# A nanobody against a clostridial carrier domain

A methionine, the second of an adjacent pair on a helix, offers its flexible, oily side chain at the heart of this binding site. The target is a carrier domain-containing protein from Clostridia, and the binder is a nanobody. Every structure and every effect on binding described here is computed rather than measured.

Target sequence: MVFEKLKEIFGRVMPQCDPATITMDSVLATDLGVDSLNMMLLAITVEDEFKIRFSSDAKLETVKDIVDYVEANAK

Starting nanobody: QLQLVESGGGLVQAGGSMRLSCAASGSDGSFGTGWHRQAPGKQRELVAAIDDGGTYYDDSVKGRFTISRDNTKNTVYLQMNSLKVEDTAVYYCARLRHGDGWSFYWGQGTQVTVSS

The predicted pose of the binder on its target:
């Protein structure tokens, strides 16, 4: 599932982040501490894993926003 | 809407140097800029990135590429030295903005061709 794979990606990109604490409602910037460098790394990893592109219409506040974007854009 | 313009690409011999520029137009409270590249038939990869907290470099470019920024011109640079044929790609700048969520702004890309 997209959410479970996404938790694995977070664990790889942000080793200080415990994947077990991640929920769909987790706020990227505040609950998970995602900064702009980590966000770039997360984004490229997600794009590669799911074969998608984050375009300028993406607005990603929560983990759910990423999941929804992937589900809407994955082939 | 934030607009990004890449410039500085072109043809260069292996071992040469080139500097790419990514200028943003419009009001920019943005916080991170990344240089990406995509060679024909390959996946796009993050080459280097910079924000207020630091820099990132892909292992394939460490020691050869330097990312920097000039906040007075709202411009981020990628200095590429000791260029190799495998550096040939379209280079895209991206800027991340954090407002009511993370947003991505992409440039149109600039071709870098390294000839042997």
């Amino acid at each position: 599932m997209v959410f479970e794979k996404l938790k694995e990606i977070f664990g790889r990109v942000m080793p200080q982040c415990d994947p077990a604490t991640i929920t769909m409602d987790s706020v990227l910037a505040t609950d998970l501490g995602v900064d702009s460098l980590n966000m770039m790394l997360l984004a490229i990893t997600v794009e590669d894993e799911f074969k998608i592109r984050f375009s300028s219409d993406a607005k990603l506040e929560t983990v759910k926003d990423i999941v929804d974007y992937v589900e809407a854009n994955a082939k | 809407q934030l607009q990004l313009v890449e410039s500085g690409g072109g043809l260069v011999q292996a071992g040469g140097s080139m500097r790419l520029s990514c200028a943003a137009s419009g009001s920019d409270g943005s916080f991170g800029t990344g240089w990406h590249r995509q060679a024909p038939g390959k996946q796009r990869e993050l080459v280097a990135a910079i924000d207020d907290g630091g820099t990132y470099y892909d292992d394939s470019v460490k020691g050869r590429f330097t990312i920097s920024r000039d906040n007075t011109k709202n411009t981020v640079y990628l200095q590429m030295n000791s260029l190799k044929v495998e550096d040939t790609a379209v280079y895209y700048c991206a800027r991340l903005r954090h407002g009511d969520g993370w947003s991505f702004y992409w440039g149109q890309g600039t071709q870098v061709t390294v000839s042997s």

Numbering runs sequentially along each chain, not by an antibody scheme. Replacements are always in the nanobody. Each mutant is built from and compared with the working design, initially the starting sequence, and its replacements carry forward only where stated.

## The helix around target Met40

What follows from p.Ala49Leu and p.Leu96Phe, where the alanine grazes target Leu37 and Met40 and the leucine rests on target Met39 and Met40?

Result: The pair is predicted to be tolerated, leaving the working design unchanged. Both new side chains meet target Met40, and Phe96 trades target Met39 for Ser36. Hydrophobic contact seems redistributed without net gain.

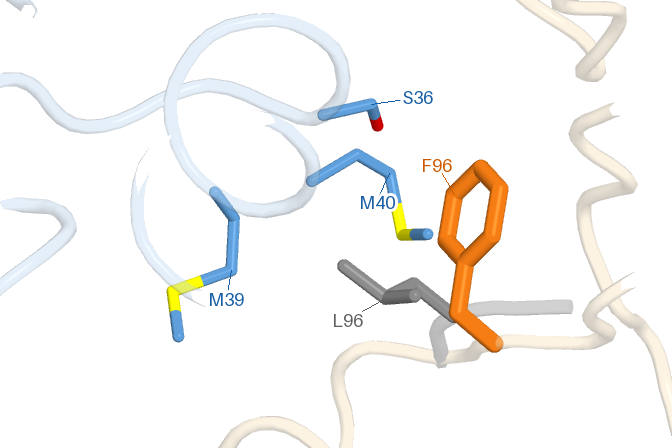
The site of p.Leu96Phe, with the old side chain gray, the new one orange, and target Ser36, Met39 and Met40 blue. The close-ups each come from a single predicted structure, whose polar contacts are dashed; some don't hold up in repeat predictions, and the text doesn't count them.

How do p.Gly54Met, p.Leu96Lys, p.Gly101Ala and p.Phe104Tyr fare? On the target, the first glycine skims Leu37 and the second Leu60 and Glu61; the leucine covers the methionine pair, and the phenylalanine Ala43, Phe54 and Leu60.

Result: They are predicted to be severely damaging. No reliable bound arrangement emerges, so contacts cannot explain why, though burying a charged lysine against methionines is plausibly costly.

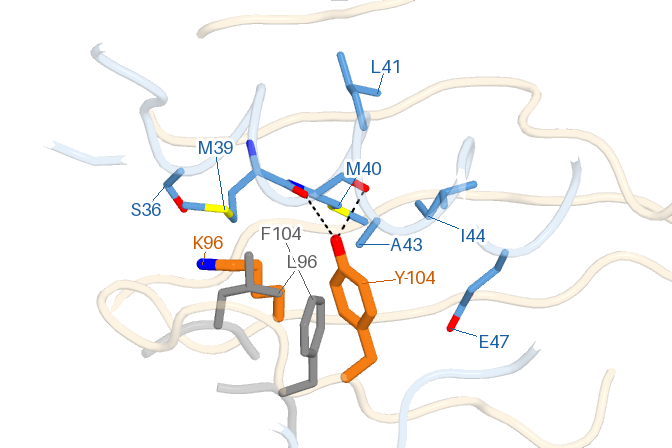
Replacements p.Phe104Tyr and p.Leu96Lys, with target residues including Met39, Met40 and Ala43.

What about p.Gly32Leu, at a glycine brushing target Ser36 and Met40, plus p.Asp100Arg, at an aspartate salt-bridged to target Lys59?

Result: Predicted binding is about unchanged. Leu32 settles against target Ser36, Leu37 and Met40, while Arg100 loses the bridge and only skims target Glu61. Added packing may offset the lost charge pair.

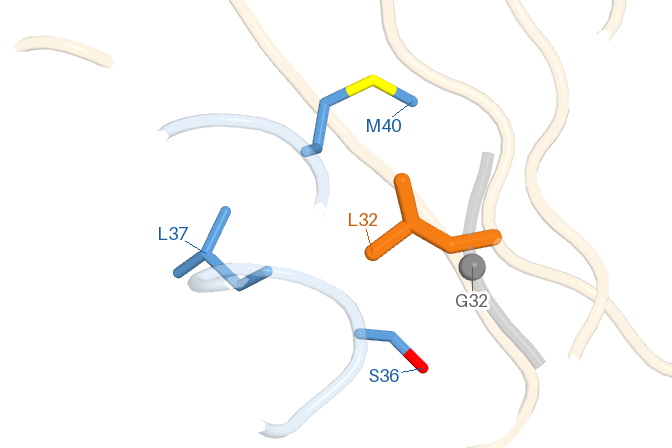
Replacement p.Gly32Leu beside target Ser36, Leu37 and Met40.

Binder Phe31 in CDR1 grazes target Ser36, and binder Gly99 in CDR3 has no lasting contact. What do p.Phe31Ile and p.Gly99Asp do?

Result: This mutant is expected to enhance affinity and becomes the working design. Ile31 sits against target Ser36, binder Ala49 reaches target Met40, and Asp99 finds no steady partner. Isoleucine may fit the helix more snugly, but neither replacement is tested alone.

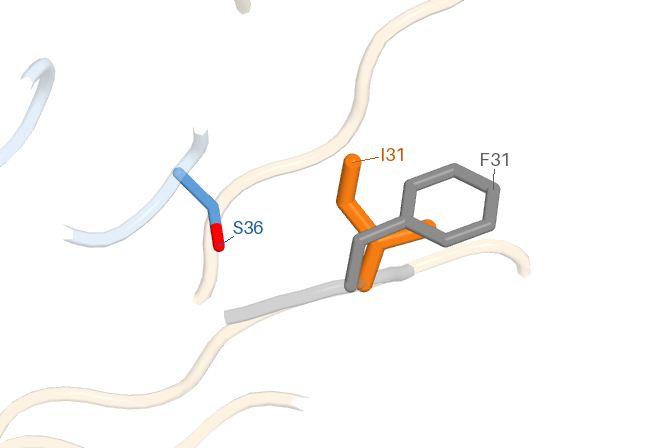
Replacement p.Phe31Ile beside target Ser36.

## The target's loops and the helix edge

Binder His98 lies against target Ala29, while binder Ser103 skims target Ala58 and Lys59. What is the effect of p.His98Tyr with p.Ser103Ile?

Result: The pair is predicted to improve binding and carries forward. Tyr98 keeps target Ala29, and Ile103 lies along target Ser56 and Lys59. Binder Asp99 now forms a salt bridge and a backbone hydrogen bond with that lysine. Together, the replacements may seat CDR3 so that it engages both the lysine's hydrocarbon stem and its charged tip.

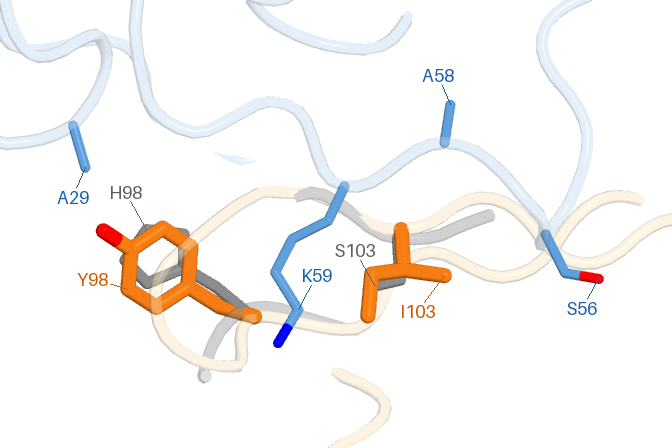
Replacements p.Ser103Ile and p.His98Tyr with target Ala29, Ser56, Ala58 and Lys59.

What happens with p.Ile31Leu, p.Asp51Thr, p.Leu96His and p.Asp100Gln? Beforehand, Ile31 touches target Ser36, Asp51 hydrogen-bonds to it and touches target Leu37, Leu96 meets target Ser36 and Met39, and Asp100 grazes target Lys59 and Glu61.

Result: Affinity is expected to be sharply reduced. Leu31 loses steady contact and Thr51 lacks the aspartate's hydrogen bond. His96 bonds to target Ser36 and Gln100 to target Lys59, but these gains apparently cannot repay the losses, or the cost of a polar ring against target Met40.

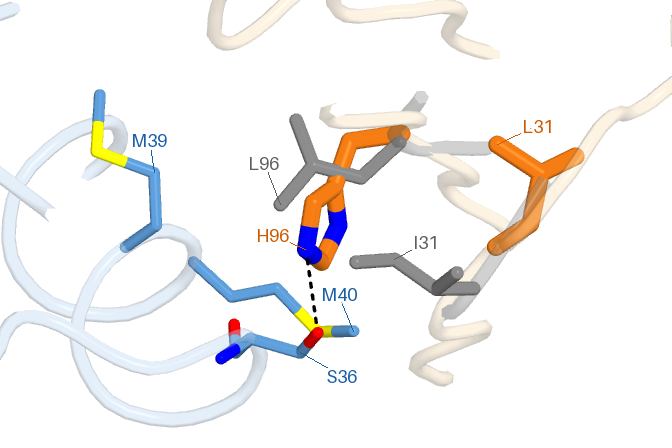
Replacements p.Leu96His and p.Ile31Leu with target Ser36, Met39 and Met40.

Binder Asp28 has no steady partner, whereas binder Trp102 contacts target Leu28, Asp35, Ser36 and Met39 and pairs backbones with target Leu60. How do p.Asp28Ile and p.Trp102Tyr compare?

Result: They are predicted to be tolerated and are not retained. Ile28 stays unengaged. Tyr102 nestles among target Leu28, Ala29 and Met39, keeps the backbone pairing and hydrogen-bonds to the backbone of target Val34, perhaps compensating for its smaller ring.

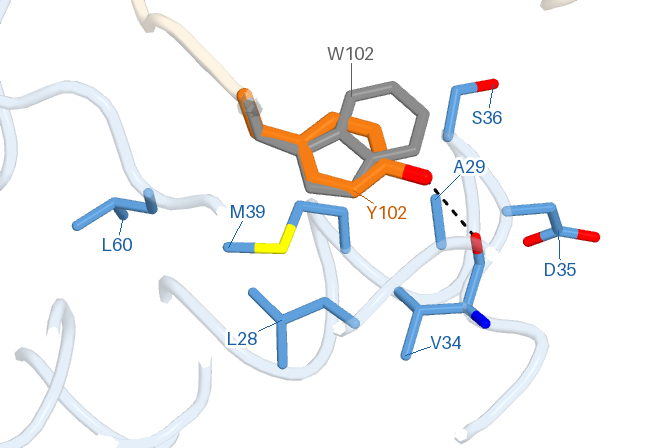
Replacement p.Trp102Tyr among target Leu28, Ala29, Val34, Met39 and Leu60.

With binder Gly32 skimming target Ser36 and Met40, and binder Tyr98 resting on target Ala29, what comes of p.Gly32Gln and p.Tyr98Gln?

Result: The mutant is predicted to diminish binding. Gln32 hydrogen-bonds to target Ser36, but Gln98 scarcely reaches target Ala29. Losing the ring's cover over alanine may outweigh the new polar bond.

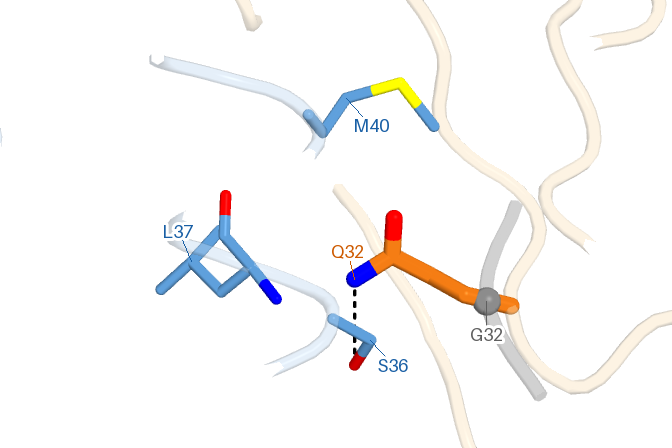
Replacement p.Gly32Gln near target Ser36, Leu37 and Met40.

What do p.Ser30Thr, p.Gly32Ala, p.Thr33Ser and p.Ile103Tyr bring? Ser30 is unengaged, Gly32 and Thr33 brush the target helix around Met40, and Ile103 lies along target Ser56 and Lys59.

Result: The set is predicted to impair binding. The CDR1 positions remain peripheral, while Tyr103 shifts to target Ala58 and Lys59, and binder Asp99 loses its backbone bond to that lysine. The bulkier ring may nudge CDR3 out of place.

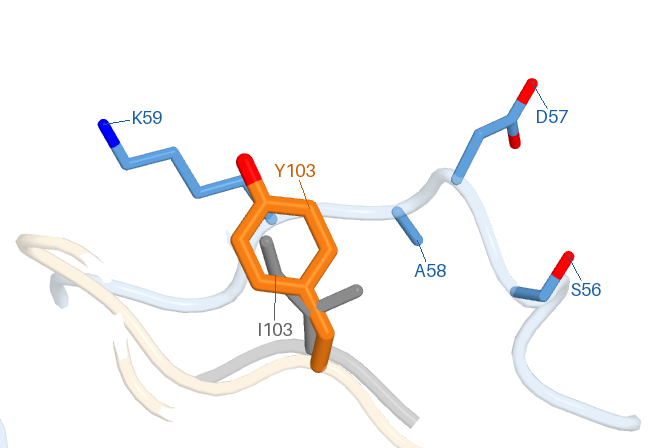
Replacement p.Ile103Tyr alongside target Ser56 through Lys59.

## Where CDR3 meets the methionine pair

Binder Thr33 grazes target Met40. Binder Phe104 now contacts target Met39, Met40, Ala43 and Phe54 and pairs backbones with target Ser56. What follows from p.Thr33Asn and p.Phe104Tyr?

Result: This pair is predicted to be damaging. Asn33 stays marginal, and Tyr104 keeps the backbone bond but loses target Met39 and Phe54. A hydroxyl probably suits this nonpolar hollow poorly, since burying it means shedding water.

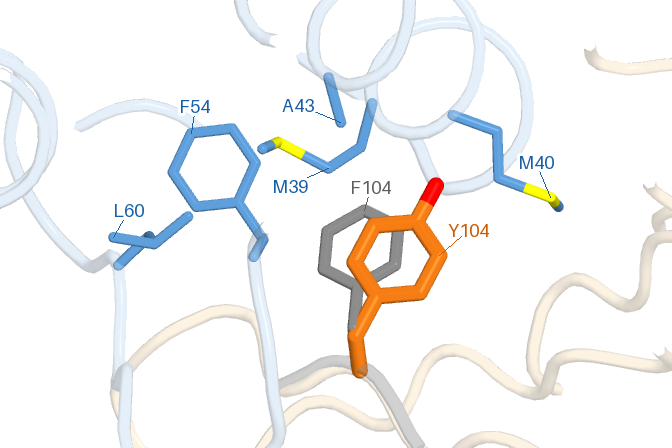
Replacement p.Phe104Tyr with target Met39, Met40, Ala43, Phe54 and Leu60.

How does a mutant with p.Thr33Ser, p.Arg97Val, p.Asp100Gly and p.Trp102Tyr behave? Thr33 skims target Met40, Arg97 is unengaged, Asp100 grazes target Lys59 and Glu61, and Trp102 lies against target Leu28, Asp35, Ser36 and Met39.

Result: It is predicted to boost binding and becomes the working design. Tyr102 fits among target Leu28, Ala29, Val34 and Met39, again bonding to the valine's backbone; the other replacements add no contacts. Since this tyrosine appears earlier in a merely tolerated mutant, the gain may depend on its companions, perhaps through glycine easing the CDR3 turn.

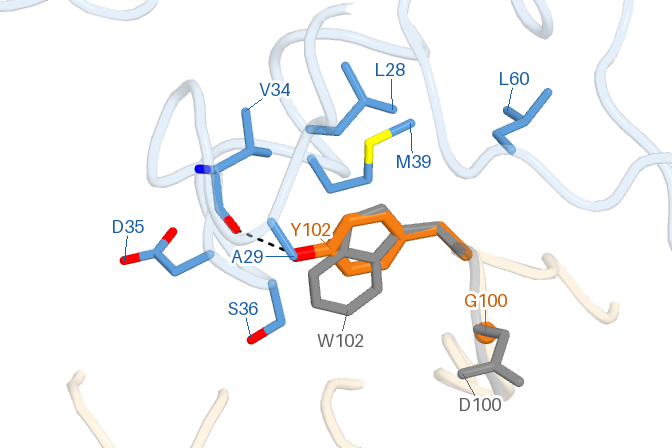
Replacements p.Trp102Tyr and p.Asp100Gly, with target residues including Leu28, Ala29, Val34 and Met39.

What about p.Gly29Glu, p.Gly53Asp, p.Tyr102Trp and p.Phe104Trp? Neither glycine has a steady partner, Tyr102 bonds to target Val34, and Phe104 covers target Met39, Met40 and Ala43.

Result: These replacements are expected to reduce affinity greatly. Trp102 gives up target Ala29 and Val34, hydrogen bond included, and Trp104 exchanges target Met39 for Phe54. The larger rings may fit less well. The new acids touch nothing steadily, though they could restrict the binder's loops.

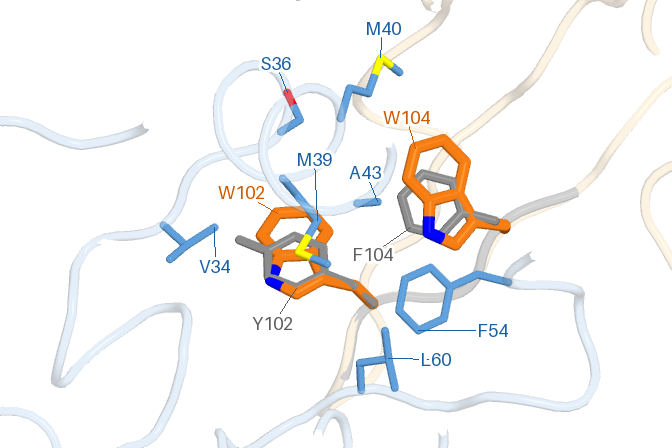
Replacements p.Tyr102Trp and p.Phe104Trp with target Val34, Met39, Met40, Ala43 and Phe54.

What is the effect of p.Ser33Tyr, p.Asp51Ile, p.Ala94Trp and p.Phe104Gly? Ser33 brushes target Met40, Asp51 hydrogen-bonds to target Ser36, Ala94 is unengaged, and Phe104 covers the target methionines and Ala43.

Result: Binding is predicted to be badly impaired. Trp94 reaches target Met40 and Tyr33 stays marginal, while Ile51 loses the hydrogen bond and Gly104 merely skims target Ser55 and Ser56. Emptying the phenylalanine's hollow is a likely contributor.

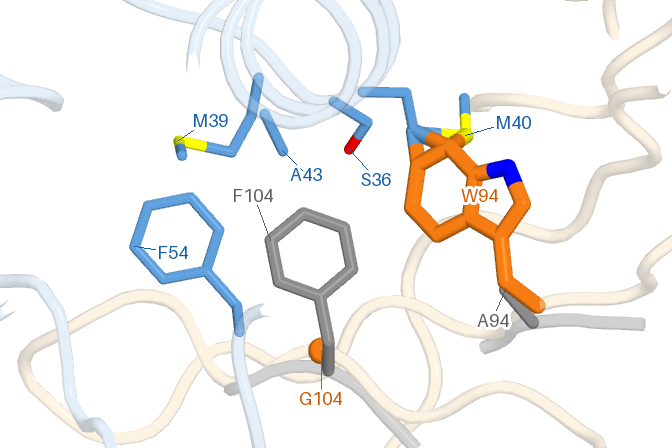
Replacements p.Phe104Gly and p.Ala94Trp near target Met39, Met40, Ala43 and Phe54.

Binder Ile31 touches target Ser36 and makes a backbone hydrogen bond to it, while binder Leu96 spans target Ser36, Met39 and Met40. How do p.Ile31Val and p.Leu96Phe fare?

Result: The pair is predicted to be highly damaging. Val31 preserves the isoleucine's contacts, Phe96 loses target Ser36, and binder Tyr102 loses target Leu28. These modest shifts do not fully explain the drop. Phe96 is tolerated in the first mutant, so either the shorter valine matters or the ring suits this remodelled CDR3 less well.

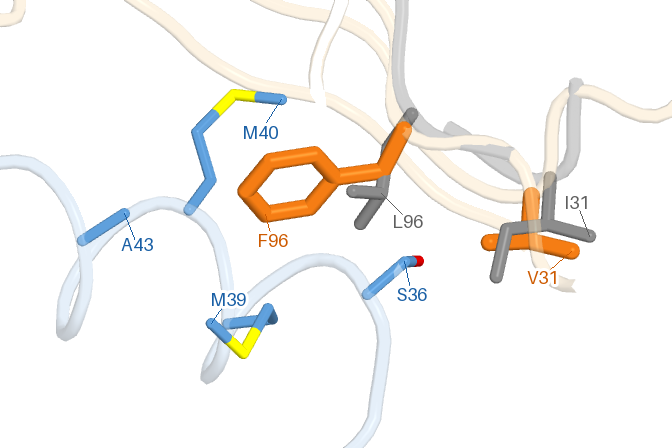
Replacements p.Leu96Phe and p.Ile31Val with target Ser36, Met39, Met40 and Ala43.

## The CDR3 tip and its flanks

What comes of p.Ser33Asp, p.Tyr98Lys, p.Gly101Pro and p.Tyr102Pro? Ser33 grazes target Met40, Tyr98 covers target Ala29, Gly101 skims target Lys59 through Glu61, and Tyr102 bonds to target Val34 and Leu60.

Result: The mutant is predicted to diminish binding drastically, and no dependable complex is modelled. Proline lacks the amide hydrogen used in backbone pairing, and consecutive prolines could distort the tip, but no contacts are available to confirm this.

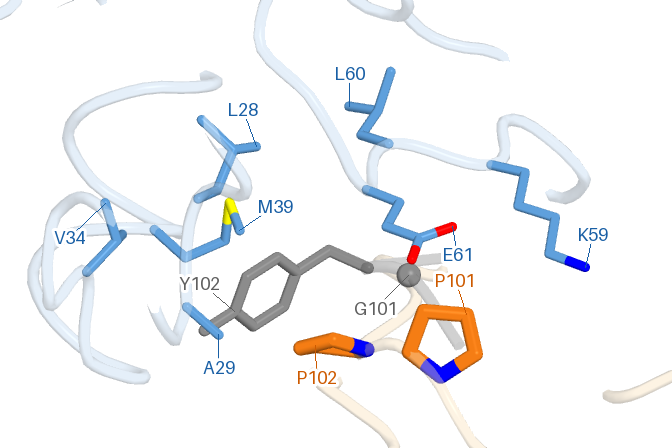
Replacements p.Tyr102Pro and p.Gly101Pro with target Ala29, Val34, Lys59, Leu60 and Glu61.

What do p.Leu96Val, p.Gly100Tyr, p.Gly101Lys and p.Tyr102Leu do? Leu96 spans target Ser36, Met39 and Met40, both glycines brush target Lys59 and Glu61, and Tyr102 contacts target Leu28, Ala29, Val34 and Met39.

Result: Affinity is expected to be much reduced. Val96 keeps the leucine's partners, Tyr100 grazes target Glu61 and Lys101 leans on it. Leu102, however, loses target Leu28, Met39 and the Val34 hydrogen bond, and binder Asp99 loses its bonds to target Lys59. An underfilled pocket and a stiffer turn may both contribute.

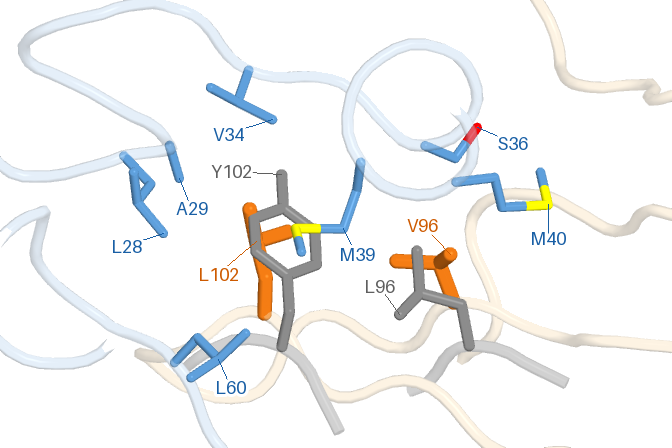
Replacements p.Tyr102Leu and p.Leu96Val among target Leu28, Ala29, Val34, Met39 and Met40.

How do p.Gly29Glu, p.Ser30Ile, p.Tyr102Trp and p.Phe104Trp act together? Gly29 and Ser30 are unengaged, Tyr102 bonds to target Val34, and Phe104 covers target Met39, Met40 and Ala43.

Result: They are predicted to impair binding. Glu29 and Ile30 find no partners, Trp102 again loses target Ala29 and Val34, and Trp104 trades target Met40 for Phe54. The loss is milder than in the earlier double-tryptophan mutant, suggesting that p.Gly53Asp adds harm there or p.Ser30Ile compensates here.

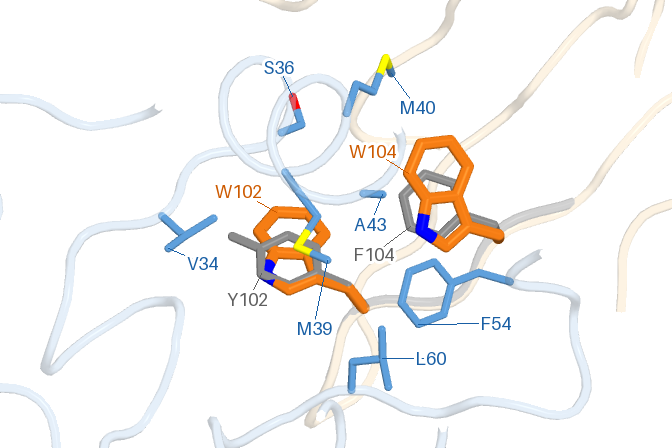
Replacements p.Tyr102Trp and p.Phe104Trp beside target Val34, Ser36, Met39, Met40 and Phe54.

## The whole interface

The best design overall carries p.Phe31Ile, p.Thr33Ser, p.Arg97Val, p.His98Tyr, p.Gly99Asp, p.Asp100Gly, p.Trp102Tyr and p.Ser103Ile. Together they are predicted to improve binding greatly over the start, with a confidently modelled interface.

Final nanobody: QLQLVESGGGLVQAGGSMRLSCAASGSDGSIGSGWHRQAPGKQRELVAAIDDGGTYYDDSVKGRFTISRDNTKNTVYLQMNSLKVEDTAVYYCARLVYDGGYIFYWGQGTQVTVSS

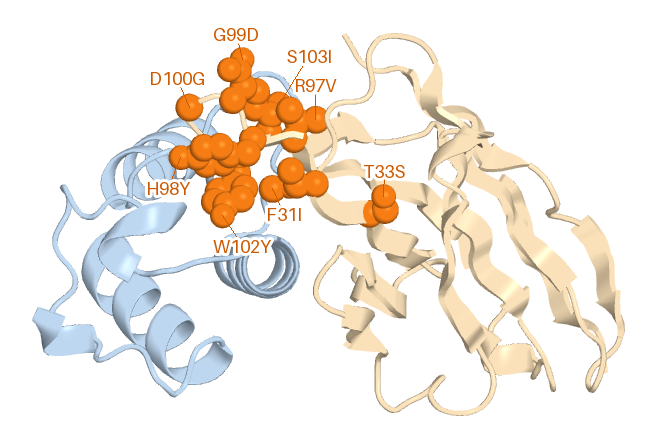
The final complex, with the target pale blue, the binder pale orange and side chains that differ from the start as orange spheres.

The predictions favor a CDR3 that covers the target's methionine pair with well-sized nonpolar side chains, Leu96 and Phe104, and pairs backbones with target Ser56 and Leu60. At binder position 102 they favor an aromatic ring, preferably a tyrosine that bonds to target Val34. Binder Tyr98 covers target Ala29, while binder Asp99 and Ile103 give target Lys59 an opposite charge and a nonpolar neighbor, flanking a glycine-rich turn.

Outside CDR3, binder Ile31 and the hydrogen-bonding Asp51 hold target Ser36, binder Leu46 and Tyr56 cover target Leu41, and binder Trp106 bonds to the backbone of target Phe54.

The predictions disfavor polar or charged residues at binder position 96, tyrosine, tryptophan or glycine at 104, nonaromatic residues at 98 or 102, loss of Asp51, and prolines at the tip. Because every mutant combines replacements, each of these preferences remains an inference.